# Nanobody variants against a putative tail protein

The target is a putative tail protein from a viral metagenome, possibly a single domain of it: MNFSKYINLLYKNLGRDFNGVDCFGLLYLIFREERNIVLPDYTELKYSKEWYKHQENHIINNINDSWIRVSKPYKTYDAIIFYNFGRVSSFIANHIGMYIGDNKFIHIMENTTSRVNNLDSYWVSKLYGTIRYKEVS

The starting nanobody, numbered sequentially along its chain: QVQLVESGGGLVQAGGSLRLSCAASGFTFDFYAMAWYRQAPGKEREWVAAIMPWEGITKYADSVKGRFTISRDNAKNTVYLQMNSLKPEDTAVYYCYVRKTSEYWGQGTQVTVSA

Predicted structure:
Amino acid sequence: MNFSKYINLLYKNLGRDFNGVDCFGLLYLIFREERNIVLPDYTELKYSKEWYKHQENHIINNINDSWIRVSKPYKTYDAIIFYNFGRVSSFIANHIGMYIGDNKFIHIMENTTSRVNNLDSYWVSKLYGTIRYKEVS
Amino acid sequence: QVQLVESGGGLVQAGGSLRLSCAASGFTFDFYAMAWYRQAPGKEREWVAAIMPWEGITKYADSVKGRFTISRDNAKNTVYLQMNSLKPEDTAVYYCYVRKTSEYWGQGTQVTVSA
């Protein structure tokens, strides 16, 4: 699987297309383009531009029954959830990316473009949990 | 209704051990990080330990690292704090904690460590 077209996308709060994505918007875009799955887009929550720096637990509070929690080994398209970005001390799940195989994940942070990182010791130390979208036949 | 109920506190001599328990209900326990905080008389509440869901990654305050162990049992919706090599400065009320939309705290359990 080649994810190159999803690298270097611009950050846009509530963004859900190639003109800009936020951290969840990147997953939304990839699922739509690569799997023909339209995830709930959550733009109706109208979360603030810097919600990830606040005590706003939007990711965990809005997981529905279309997702299951998973442990290693991960599969491509697994959503990887991280905590405590932006100096949040309450262990809030406030960042999400997508596993793309070979111990790598794709994600985007505010004021950056989308990128691929290894799930190295730094990222593993911030791992909240991993979820997988339920397959339909 | 989120409920957190701590138990297992008591009086113990320095060097001793205690195991705290926190029974949780009213939310999907498996999805949330759980933590212990403590508050000594006249001091502000301070974080002690946290455990993430799923993989069970644990974090500890420097003052308790190597002596305390946090664990969880998702089948029983319970989080534990094993406290070993207890010191008088560990004397405090210990609180179980979870954050959903709001913060939720248990009632607290008193731990007293005598010299």

None of these binders has been made or tested, and all structures and binding effects are predictions.

1. W54Y, in CDR2, is predicted to be neutral. The tryptophan lies against target R69, Y128 and G129 and hydrogen-bonds to the backbone of T130, whereas the smaller tyrosine keeps only G129. The thinner contacts do not explain why the variant holds level. The starting design stays.

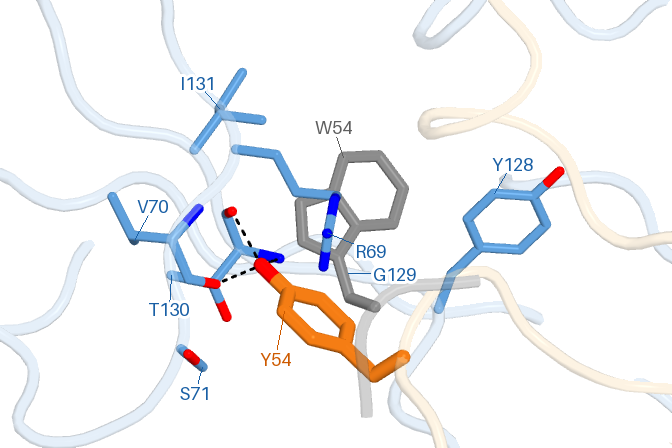
W54Y near target R69, Y128, G129 and T130, with the old side chain gray, the new one orange and target residues blue. Each close-up shows one of several predicted models, with close polar atoms joined by dashes; the discussion ignores those that don't recur across predictions.

2. With P53D/E55S, computed binding goes down, and the starting design is kept. Binder P53 rests on target Y128, and binder E55 hydrogen-bonds to target Y74. The variant cannot be placed reliably, so its contacts are unknown. Putting a charge beside an aromatic ring and shortening a hydrogen-bonding side chain could both be costly.

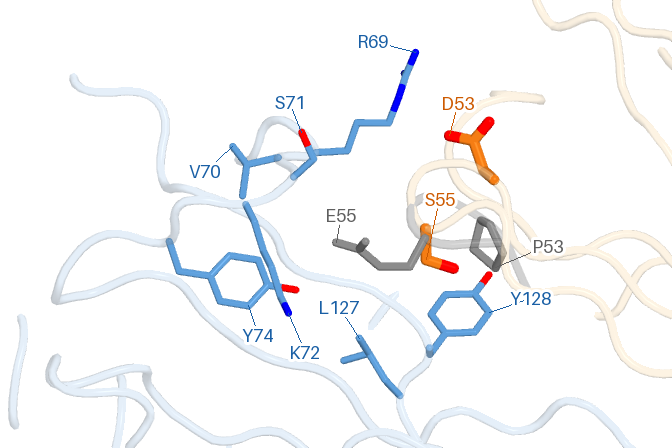
P53D/E55S with target Y74, Y128 and nearby residues.

3. I57F outperforms the starting design in silico and becomes the best design so far. Both side chains at this CDR2 position touch target L127, but the ring probably covers the leucine better. Binder D30 also gains a salt bridge to target R69, and binder W54 and E55 reach target I81 and S71, respectively, though W54 loses its bond to T130.

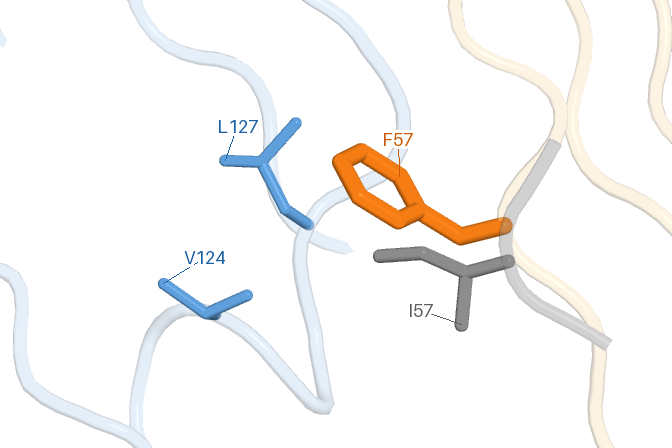
I57F beside target V124 and L127.

4. E55G/T101R scores below the best design so far and is dropped. The glutamate fits against target S71 and Y74, hydrogen-bonding to Y74 and the backbone of K72; glycine holds on to none of this. In CDR3, the threonine's hydrogen bond to target N61 gives way to an arginine that only grazes Q55 and N61. Either loss could be responsible.

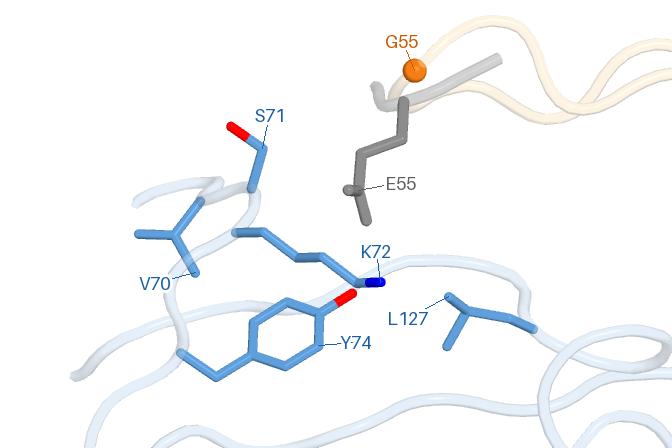
E55G with target S71, K72 and Y74.

5. A50F/W54M is predicted to be strongly deleterious and is discarded. Binder A50 sits against target F91, while binder W54 spreads over target I63, R69, I81, Y128, G129 and I131. No dependable binding mode emerges for the variant. Phenylalanine may crowd F91, and methionine lacks the tryptophan's broad, flat face, but the two effects cannot be separated.

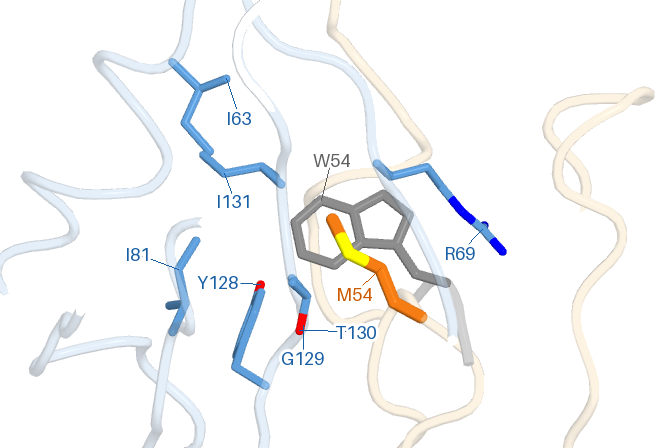
W54M among target I63, R69, I81, Y128, G129 and I131.

6. T101R alone leaves computed binding about unchanged, and the I57F design stays. The hydrogen bond to target N61 disappears, and the arginine finds no lasting partner. That bond therefore seems dispensable here, which points to E55G as the likelier cause of the drop in variant 4.

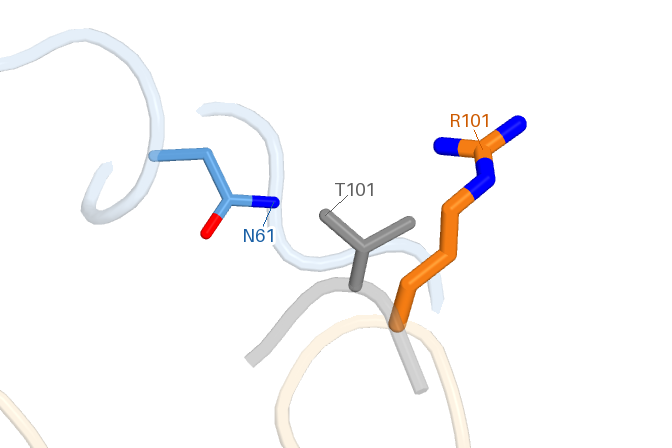
T101R beside target N61.

7. The triple replacement F31Y/Y32W/Y97F is predicted to bind more tightly and is carried forward. In CDR1, the ring at 31 stays on target R69, trades I63 for I60 and loses a backbone hydrogen bond to Y128. Binder W32 gives up the tyrosine's hydrogen bond to target N61 but lies across N57, I60 and N61. In CDR3, F97 meets target S90 as the tyrosine did. Broader packing or the loss of an unneeded hydroxyl may help, though no single replacement can be credited.

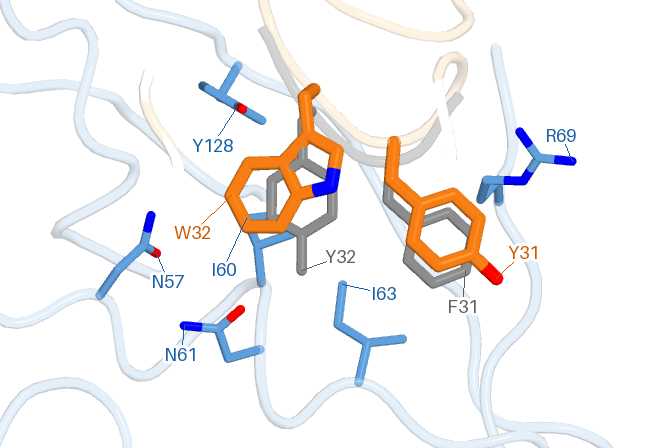
F31Y and Y32W with target N57, I60, N61, I63, R69 and Y128.

8. M52Y sends computed binding sharply down and is not kept. The CDR2 methionine nestles against target Y83 and Y128, and with tyrosine in its place the complex can no longer be modelled with confidence. A flexible side chain can probably adapt to these aromatic rings in a way that a bulky, rigid one cannot.

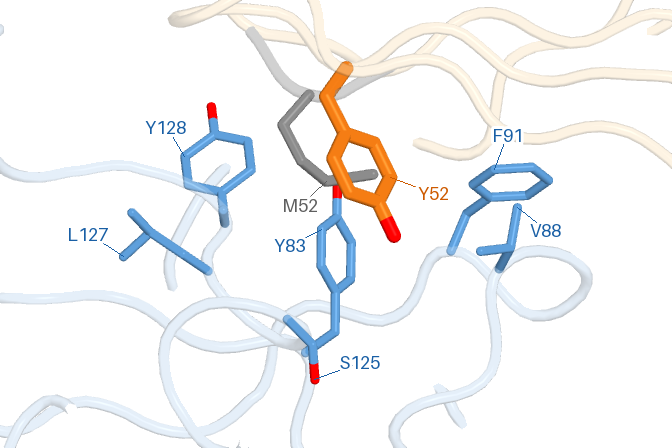
M52Y among target Y83, F91, L127 and Y128.

9. E103Y scores level with the best design so far. The CDR3 glutamate only brushes target S90, while the tyrosine settles against it. Meanwhile, binder R99 and T101 lose their hydrogen bonds to target Q55 and N61, and binder Y31 gains one through the backbone to target Y128. These changes may cancel, and E103 stays.

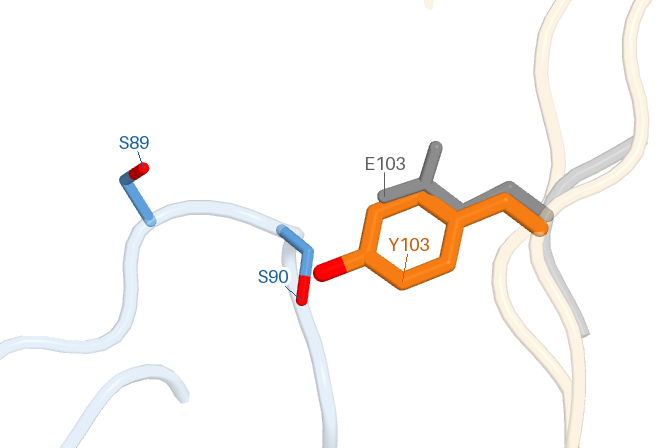
E103Y next to target S89 and S90.

10. D30E/M52Y/F57R underperforms badly in silico and is set aside. Binder E30 still touches target R69, but without the salt bridge. Binder Y52 contacts target Y83, F91 and Y128, and R57 exchanges the ring's packing on L127 for hydrogen bonds to Y83 and the backbone of V124, S125 and L127. Binder E55 loses its hold on target S71, K72 and Y74. The new polar bonds evidently do not compensate, and M52Y was already costly alone.

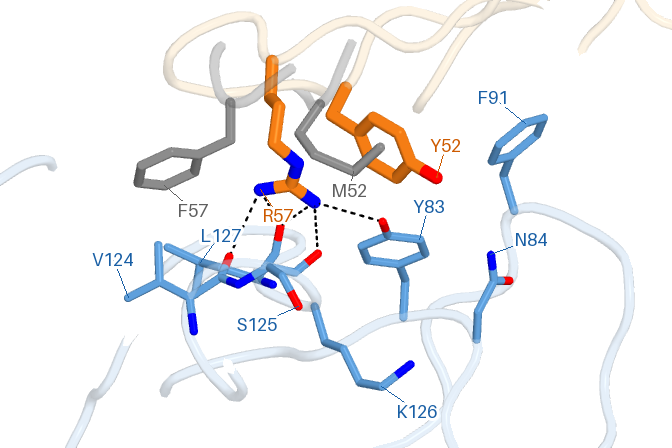
M52Y and F57R with target Y83, F91, V124, S125 and L127.

11. Reverting one residue with Y31F is predicted to be neutral, so Y31 remains. Either ring lies against target I60 and R69, and the hydroxyl seems to add little. This suggests that the gain in variant 7 owed more to binder position 32, position 97 or both.

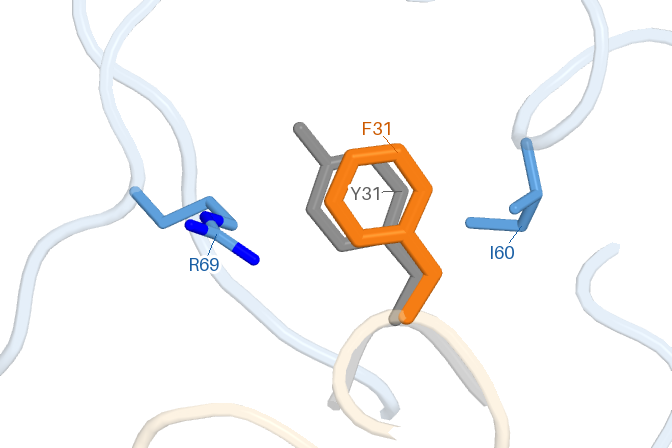
Y31F against target I60 and R69.

12. Computed binding goes up with W32Y/R99M, which becomes the best design so far. The restored Y32 touches target I60 and recovers its hydrogen bond to N61. Binder M99 loses the arginine's hydrogen bond to target Q55 and its contact with S90, but lies along Q55, N57 and I92 and makes a backbone hydrogen bond to N57. Next door, binder K100 now pairs backbone to backbone with target N57 and bonds to N61, although T101 loses its bond there. An uncharged chain beside target I92 may seat CDR3 better, but neither replacement is tested alone.

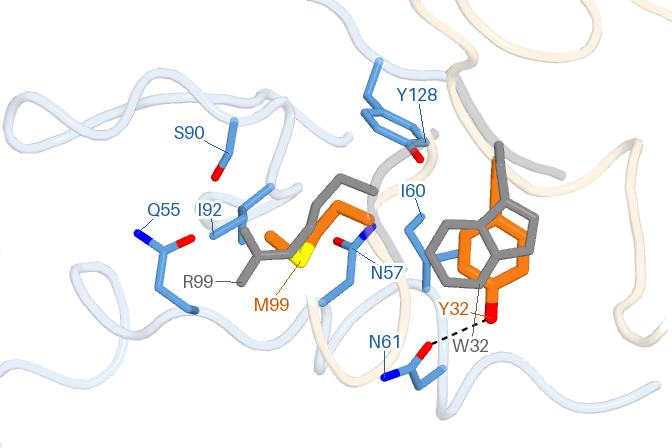
R99M and W32Y with target Q55, N57, I60, N61, S90 and I92.

13. M52Y/W54Y is predicted to bind far more weakly and is not carried forward. Binder Y52 keeps target Y83 and F91 but loses Y128, and Y54 retains only G129 from a patch that included I63, R69 and I131. Binder A33 also comes off target Y128, and framework W47 comes off target F91. Since W54Y was tolerated in the starting design, M52Y is the stronger suspect.

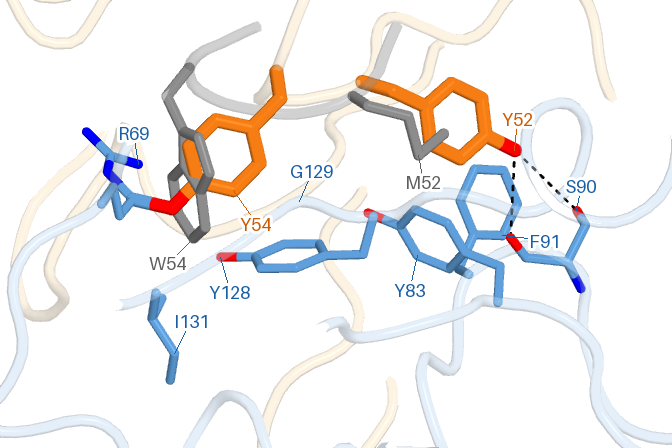
W54Y and M52Y with target R69, Y83, F91, Y128, G129 and I131.

14. Y32I scores far below the best design so far, so the tyrosine stays. Isoleucine still touches target I60 but cannot hydrogen-bond to N61, and binder E55 loses its packing against target Y74. Tryptophan also lacked the N61 bond and did well in variant 7, so the likely need is a large aromatic side chain that reaches both I60 and N61.

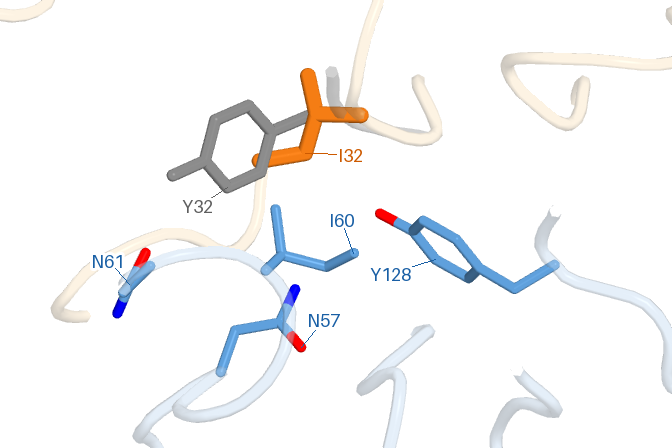
Y32I near target N57, I60 and N61.

15. For M52Y/F57R, computed binding falls steeply, and the pair is discarded. Binder Y52 keeps target Y83 and Y128 but swaps F91 for S90, hydrogen-bonding to its backbone. Binder R57 again replaces nonpolar packing with hydrogen bonds, to target Y83 and the backbone of V124 and L127. Binder W47 and F97 lose target F91 and S90, respectively, suggesting a disturbed fit around these residues. With M52Y present, the arginine's own effect remains unknown.

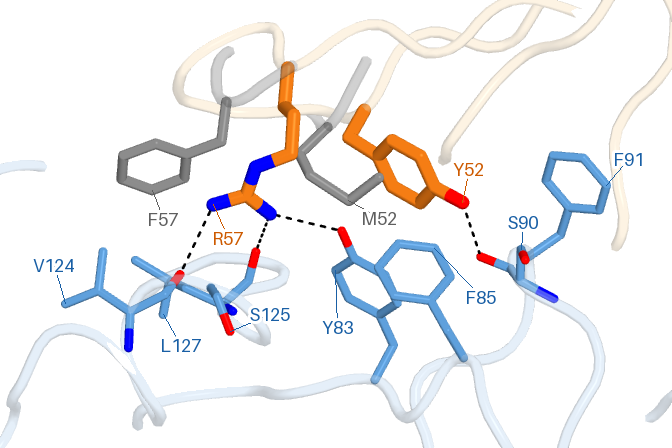
M52Y and F57R with target Y83, S90, F91, V124 and L127.

16. Y31F/T101R is predicted to be deleterious and is not adopted. Binder F31 meets target I63 and R69 just as the tyrosine does. Binder R101 rests on target E56, where the threonine only skimmed Q55, E56 and N61. Each replacement was neutral alone in an earlier design, and these contacts do not explain the drop.

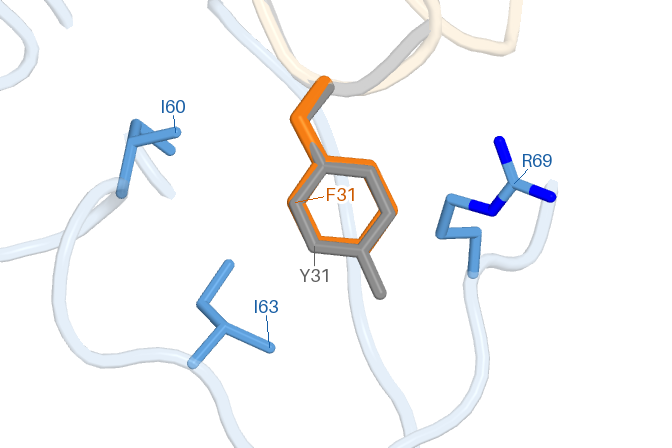
Y31F with target I60, I63 and R69.

17. D30G/Y31F/M52P underperforms the best design so far in silico and is dropped. Glycine trades the salt bridge to target R69 for a backbone hydrogen bond. Binder F31 keeps target R69, loses I63 and gains a backbone bond to Y128. Proline makes only glancing contact with target L127 and Y128, whereas methionine reached Y83, F91 and Y128, and binder F57 slips off L127. The lost charge pair and thinner nonpolar packing are both plausible causes.

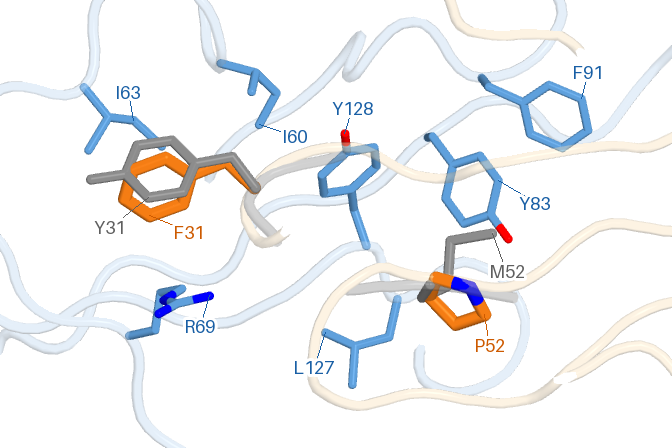
Y31F and M52P with target I63, R69, Y83, F91, L127 and Y128.

The best design overall is variant 12, which differs from the start by F31Y/I57F/Y97F/R99M. It is predicted to bind far more tightly than the starting design, and its interface is modelled with confidence.

Final sequence: QVQLVESGGGLVQAGGSLRLSCAASGFTFDYYAMAWYRQAPGKEREWVAAIMPWEGFTKYADSVKGRFTISRDNAKNTVYLQMNSLKPEDTAVYYCFVMKTSEYWGQGTQVTVSA

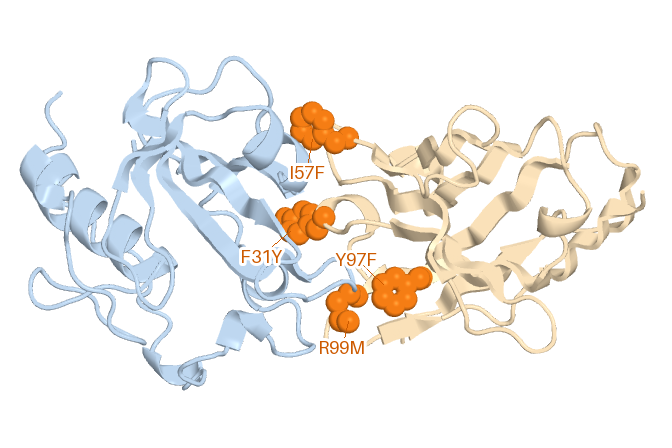
The final complex, with the target pale blue, the binder pale orange and the side chains that differ from the start as orange spheres.

Against this target, the predictions favor a largely nonpolar binder surface over Y83, F91, L127 and Y128. Flexible methionine suits binder position 52 at its center, with A33 and P53 on target Y128, and A35, Y37, W47, A50 and F97 around target F91. Phenylalanine at binder 57, against target L127, is the only replacement predicted to help on its own. Binder W54 covers the adjoining patch, though tyrosine was tolerated there in the starting design.

Around that center, the models favor an aromatic ring at binder 31 against target R69, and tyrosine or tryptophan at 32 against target I60 and N61. The best design also has binder D30 paired with target R69, E55 bonded to target K72 and Y74, and the main chain at M99 and K100 bonded to target N57 and N61. Binder positions 101 and 103 offered no predicted gain.

The predictions argue most clearly against tyrosine at binder 52 and isoleucine at 32. Shortening E55, enlarging A50 and putting arginine at 57 also look unfavorable, but each was tried only alongside other replacements. Extra hydrogen bonds did not rescue computed binding when the nonpolar center was disturbed.